# Interface mutations in a nanobody against an autotransporter domain-containing protein

The target is an autotransporter domain-containing protein from an uncultured Gammaproteobacteria bacterium.

Target sequence: MQKGKFDLSPYARYDISHIKMKATDTLTNSESSTDEALAIGADFNYISDYKGGELTRFVNLEYKSDIRRDGTDYISKNAEQEVTMKLGMDYQVKDTSISVNYERVQATNNKAHSNGIEGSLRWKF

Starting nanobody, numbered sequentially along the chain: EVQLVESGGGVVQPGGSLRLSCVASRISFSLSLMAWYRQTPGNQRDWLATITRSGDTNYADSVKGRFTVSRDNAKNTVYLQMNSLRPEDTALYYCRDKFRSYWGQGTLVTVSS

Predicted starting complex, target first:
């Protein structure tokens, strides 16, 4: 294992989601909603050389909180705050890469959660 | 659903310069560990450069010193500045979040006399 390089990237993000539904023959009005949220978090990267390739180990931690829930969908306020953890590993050598990641999102005000895993492989043919 | 859109490609003379852009289709999804790749016909995509959210970079030897990756997190955009271009840099260029499995359509760079 060669000496690695650690990179810490804190951040804040403002999320806006705006959805419009157009009027139809049975509905005479267009409807829209706007949701706003603030997130804070950090990326942690450890990038090292391994057997001639670049090995990256990745962690993300993020806290996201609603600022505004708007429109006709106020009944969906179950998860107001969420914590996300993402873990990843990527290995790049010449024309080949392998990556895998895992993500968990957990609401802090109830038991709602999600888990996801994703991987990819690329190679020269 | 997040999509990445590459732009800025074109035709340029040897020794010339181009700047490519990569933007997420939805600004609410911030880019994290990003990389640039290129592909010539009949070959797999070659890695060129990686940039962390804080702006720390690594480059493939083939482009080190000629290409510079940068980012503007407020605009959710990553750039590839390509200088001293050579005919062998002719390729379709892609950006990608290293921990996601999808690719954009790419932007074509042609370096010819």
């Amino acid at each position: 294992m060669q000496k690695g390089k650690f990179d810490l990237s804190p951040y804040a993000r403002y999320d806006i989601s705006h959805i419009k539904m157009k009027a139809t023959d049975t509905l005479t009005n267009s409807e829209s909603s706007t949701d706003e949220a603030l997130a804070i978090g950090a990326d942690f990267n450890y990038i090292s050389d391994y057997k001639g390739g670049e090995l990256t180990r990745f962690v993300n931690l993020e806290y996201k909180s609603d600022i505004r829930r708007d429109g006709t969908d106020y009944i969906s306020k179950n998860a107001e705050q969420e914590v996300t953890m993402k873990l990843g590993m990527d290995y790049q050598v010449k024309d080949t890469s392998i990556s895998v990641n895992y993500e968990r999102v957990q609401a802090t005000n109830n038991k709602a959660h999600s888990n996801g895993i994703e991987g990819s492989l690329r190679w020269k043919f | 659903e997040v999509q990445l859109v590459e732009s800025g490609g074109g035709v340029v003379q040897p020794g010339g310069s181009l700047r490519l852009s990569c933007v997420a289709s939805r600004i609410s999804f911030s880019l994290s560990l990003m990389a640039w790749y290129r592909q010539t016909p009949g070959n797999q995509r070659d890695w060129l450069a990686t940039i962390t959210r804080s702006g720390d970079t690594n480059y493939a030897d083939s482009v080190k010193g000629r290409f510079t990756v940068s980012r503007d997190n407020a605009k959710n955009t990553v750039y590839l500045q390509m200088n001293s271009l050579r005919p062998e840099d002719t390729a379709l260029y892609y950006c990608r979040d290293k921990f996601r499995s999808y690719w954009g359509q790419g932007t074509l760079v042609t370096v010819s006399s």

All structures and effects on binding described here come from computational prediction, and none has been measured in a laboratory.

## CDR1 and target R13

Following S30T, the nanobody is predicted to bind less tightly than the starting design, which remains the current lead. Serine and threonine both rest against target R13, but the mutant loses the hydrogen bonds from the binder's S28 backbone to R13 and from framework Q44 to the backbone of target W123. The added methyl group may disturb how CDR1 sits.

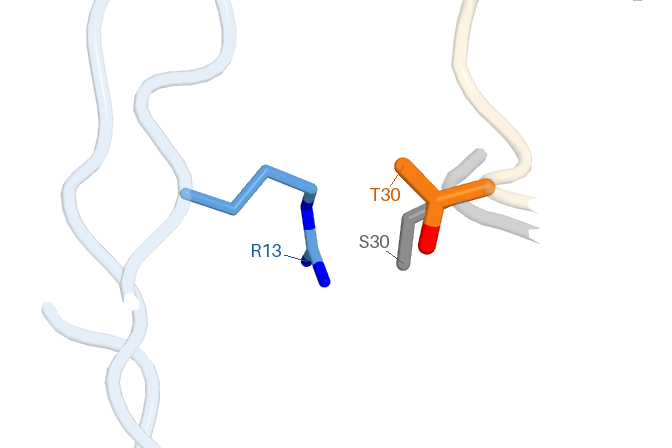
S30T beside target R13, with the old side chain in gray, the new one in orange and the target in blue. These views use one predicted model apiece and draw its polar contacts as dashes; the text follows the consensus of the predictions, so the two can differ.

## CDR3 and its charged surroundings

The R96P/R100Y mutant is predicted to bind more avidly than the current lead, and both mutations are carried forward. Binder R96 hydrogen-bonds to target S120 but lies near target R122, while binder R100 lies near target K86. In the mutant, P96 makes no lasting contact and Y100 hydrogen-bonds to target E103. Relief of repulsion between positive charges is a plausible cause, although neither mutation can be credited separately.

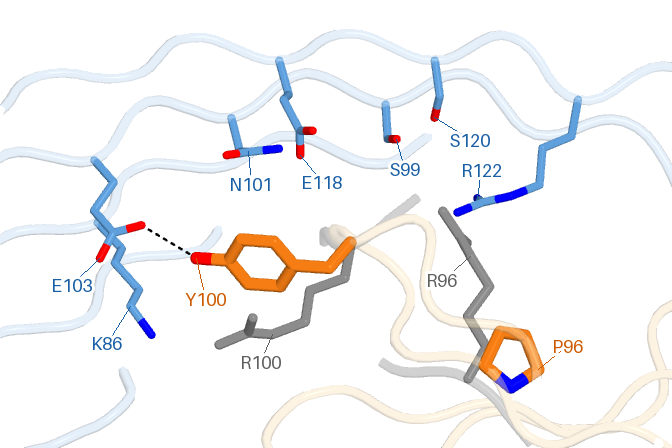
R96P/R100Y among target residues including K86, E103, S120 and R122.

Predicted binding under Y100H is roughly preserved, and the current lead keeps its tyrosine. Histidine exchanges the hydrogen bond to target E103 for one to target S120. Binder K98 gains a salt bridge with target E54 but loses its hydrogen bond to target Q92, and such exchanges may cancel out.

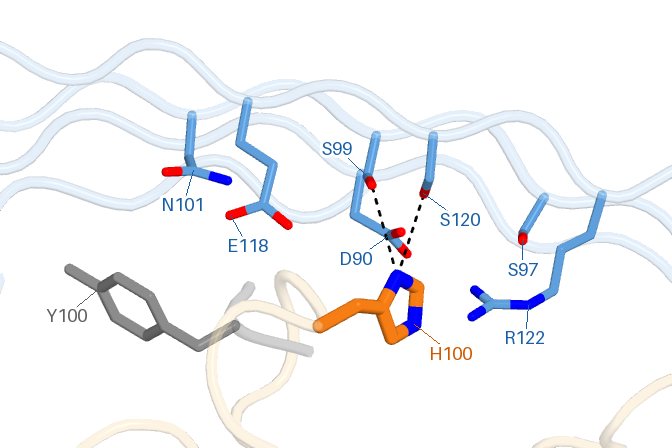
Y100H with target N101, E118, S120 and R122.

Introduce K98W and the prediction is a steep decline in binding, so lysine stays. Binder K98 forms a salt bridge with target D90 and a hydrogen bond with target Q92. A bulky, neutral tryptophan cannot reproduce that charge pairing, which may explain the loss, but the mutant cannot be placed reliably on the target and its contacts are unknown.

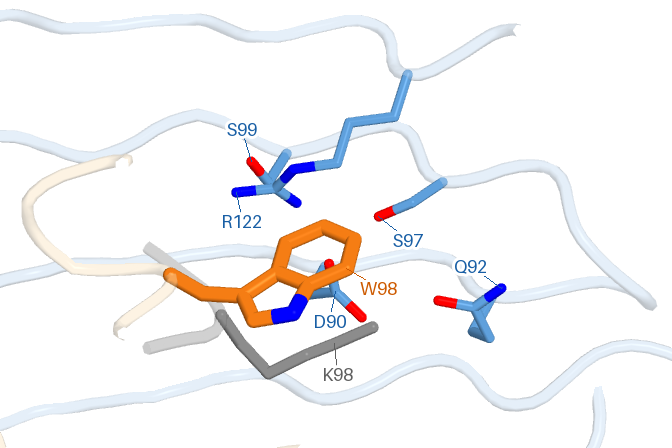
K98W laid onto the earlier design's pose, near target D90 and Q92.

## CDR2 against the target strands

Following T50S, the binder is expected to hold the target less tightly, and the mutation is dropped. Binder T50 has no persistent target contact at this stage, and serine only grazes target E54, so the local contacts do not explain the result. The threonine methyl may support neighbouring structure, since binder W47, K98 and F99 all lose contacts without it.

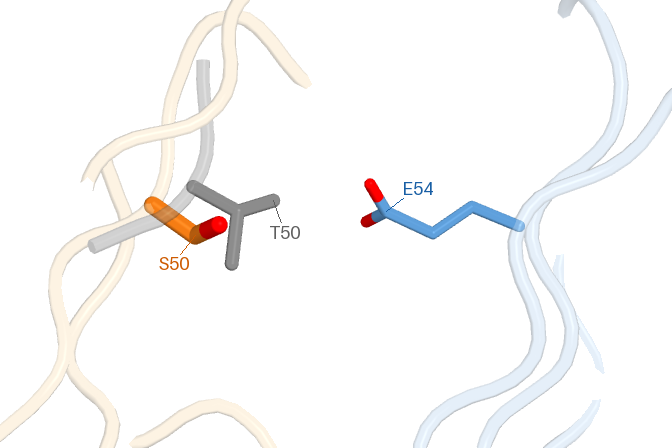
T50S beside target E54.

The S54G mutant is predicted to bind more avidly than the current lead and replaces it. Glycine gives up the serine's hydrogen bond to target D7 but keeps the backbone bond to target S9. Binder T52 now meets target N45, and binder D56 settles against target D7 and I47. A smaller, more flexible residue probably lets the loop fit the strands more closely.

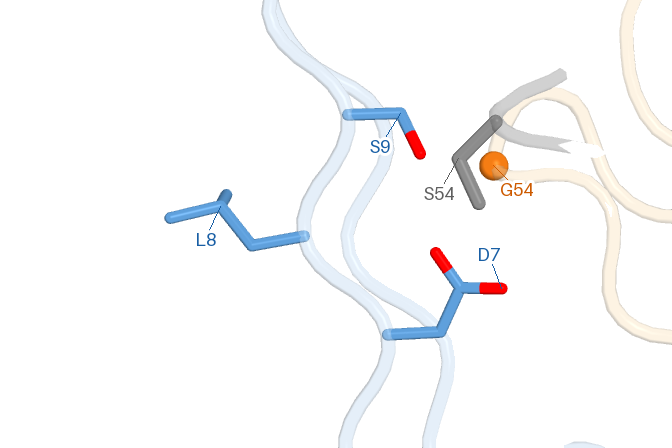
S54G with target D7, L8 and S9.

Modelled binding under D56T is improved, making this mutant the current lead. Binder D56 forms a salt bridge with target K5 but sits close to the similarly charged target D7. Threonine still touches both and hydrogen-bonds to D7, suggesting that easing the repulsion is worth more than the salt bridge. The nanobody also shifts, and framework Y37 gains a hydrogen bond to target Q92.

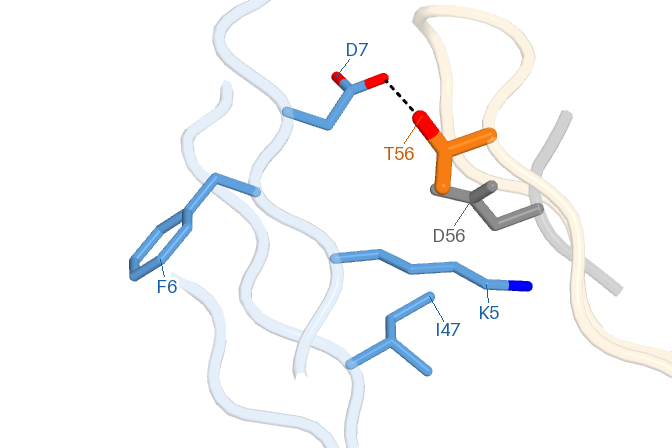
D56T with target K5, D7 and I47.

## CDR1 near target Y11 and R13

Introduce S28G/S30T and the computed result is a decline in binding, so neither mutation is kept. Binder S28 has no stable contact in the current lead, and glycine only brushes target R13 and D15. Whereas S30 rests against target R13, threonine makes only glancing contact with it and target Y11. The pose shifts, separating binder L33 from target F58. S30T is unfavorable alone in the starting design, but its share of this loss cannot be isolated.

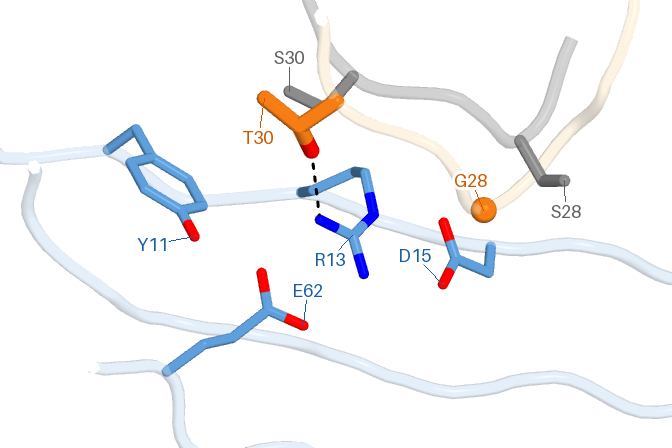
S28G/S30T with target Y11, R13 and D15.

## CDR2 between target D7 and D43

Following R53K, the nanobody is predicted to bind far less tightly, and arginine is retained. Binder R53 lies against target S9 and Y11 and forms a salt bridge with target D43. Lysine still touches Y11 and D43, but the salt bridge and S9 contact disappear, as does the hydrogen bond from binder S32 to D43. Positive charge alone appears insufficient without the reach and hydrogen-bonding geometry of the guanidinium group.

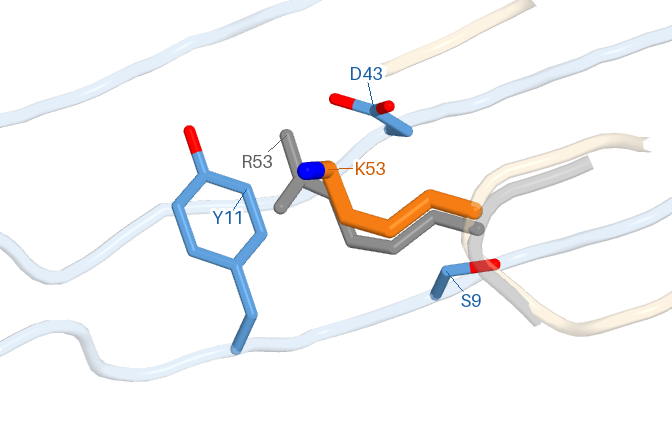
R53K with target S9, Y11 and D43.

The T52L mutant is expected to bind much less avidly than the current lead and is set aside. Both side chains contact target D7, N45 and I47, but only threonine has a hydroxyl to bond with D7. The backbone of binder G54 also switches its hydrogen bond from target S9 to D7, suggesting that the larger leucine displaces the loop.

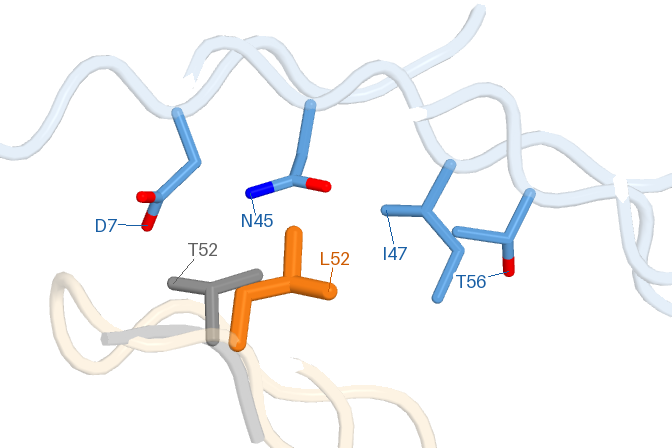
T52L with target D7, N45 and I47.

## CDR3 and CDR2 across the target sheet

Computed binding under Y100H, now made in a lead carrying S54G/D56T, is essentially preserved, and tyrosine stays. Here binder Y100 touches and hydrogen-bonds to target K86 and E103, whereas histidine does so with target R122. In both backgrounds, this CDR3 position seems to tolerate another polar ring that finds a partner of its own.

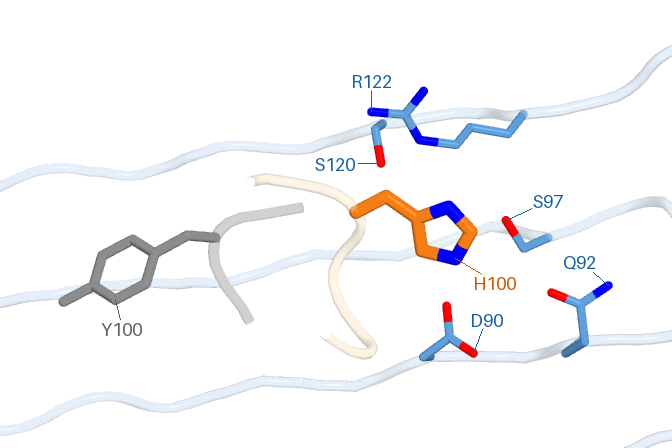
Y100H with the old binder laid onto the new pose, near target D90, S120 and R122.

Introduce R53H in CDR2 and predicted binding declines, leaving the current lead unchanged. Histidine keeps the contacts with target S9, Y11 and D43 and hydrogen-bonds to S9 and D43, but the salt bridge is lost and the pose shifts. These hydrogen bonds may compensate in part, which would explain why the penalty is milder than with lysine.

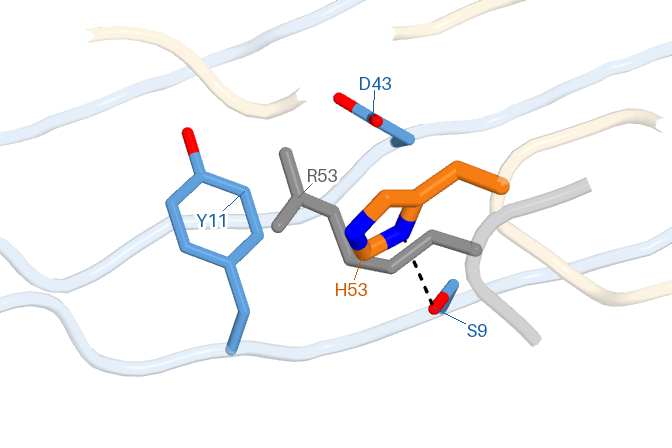
R53H with target S9, Y11 and D43.

Following F99R/Y100L in CDR3, the binder is expected to bind far less tightly, and both mutations are discarded. Binder F99 lies over target G88, among target F58, K86, N101 and E103, where glycine's lack of a side chain probably leaves room for a ring. Arginine retains only F58 from this set and hydrogen-bonds to target N45. Leucine loses the tyrosine's bonds to K86 and E103 and finds no regular partner. Either mutation, or both, could be responsible.

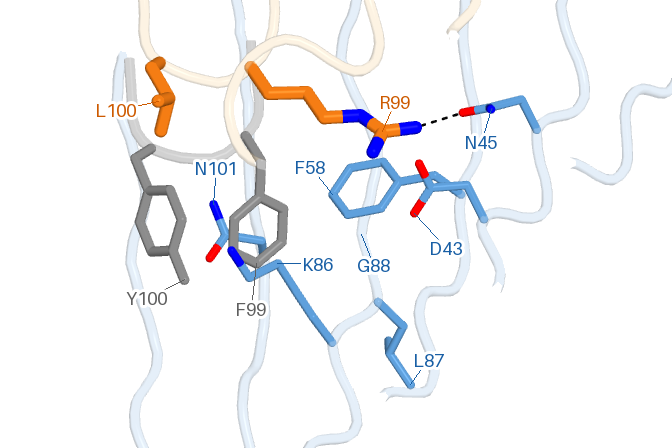
F99R/Y100L with target N45, F58, K86, G88 and N101.

The T56R mutant is predicted to bind far less avidly than the current lead, which keeps its CDR2 threonine. Binder T56 touches target K5 and hydrogen-bonds to target D7, while the mutant yields no dependable binding geometry. Arginine's bulk or its repulsion by K5 may be the cause. Together with D56T, this suggests that a small neutral residue suits a site flanked by opposite charges.

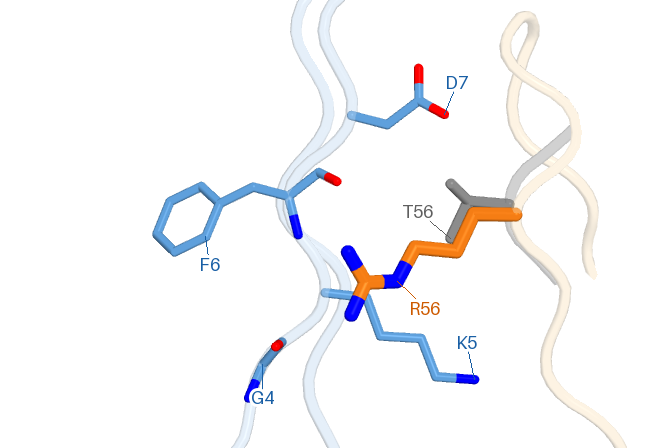
T56R laid onto the earlier design's pose, near target K5, F6 and D7.

Modelled binding under F99S is impaired, so phenylalanine remains in CDR3. Serine still touches target F58 and makes a backbone hydrogen bond to target K86, but the contacts with target G88, N101 and E103 are gone. Binder Y100 also loses its hydrogen bond to K86. Serine is probably too small to cover the surface that the ring occupies.

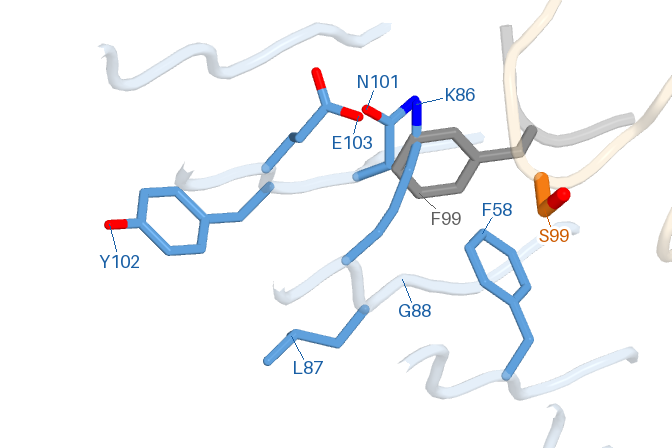
F99S with target F58, K86, G88, N101 and E103.

Introduce R53L in CDR2 and the expected result is a large decline in binding, so the mutation is not kept. Leucine touches target S9 and D43 but loses the salt bridge and the contact with target Y11, and the pose shifts. Like lysine, and unlike histidine, it makes no polar bond to D43, supporting the inference that this bond matters.

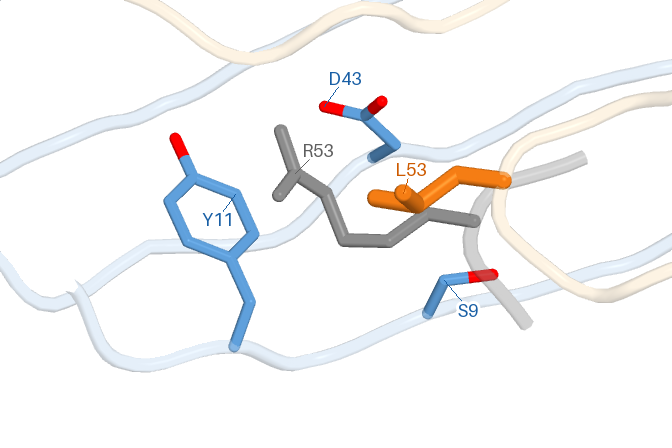
R53L with target S9, Y11 and D43.

## The interface as a whole

The best design overall is S54G/D56T/R96P/R100Y. It is predicted to bind far better than the starting nanobody, and its interface is modelled with confidence.

Final sequence: EVQLVESGGGVVQPGGSLRLSCVASRISFSLSLMAWYRQTPGNQRDWLATITRGGTTNYADSVKGRFTVSRDNAKNTVYLQMNSLRPEDTALYYCPDKFYSYWGQGTLVTVSS

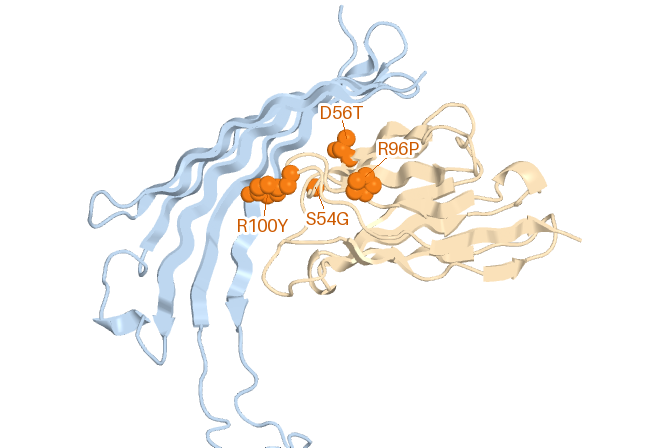
The whole final complex, with the target in pale blue, the binder in pale orange and the side chains that differ from the start as orange spheres.

The predictions favor an interface carried by CDR2 and CDR3. In CDR2, they favor a small hydroxyl-bearing residue at 52 for target D7, arginine at 53 for target D43, glycine at 54, and a neutral threonine at 56 beside target K5 and D7. In CDR3, they favor lysine at 98 for target E54 and D90, phenylalanine at 99 over target G88, and a polar ring such as tyrosine or histidine at 100, accompanied by proline at 96. Binder S30 and T50 are best retained.

They disfavor bulky replacements at binder positions 52, 56 and 98, loss of the ring at 99, and charges placed beside like charges on the target. Even a charge-conserving substitution is predicted to be costly when, as with R53K, it fails to keep the salt bridge.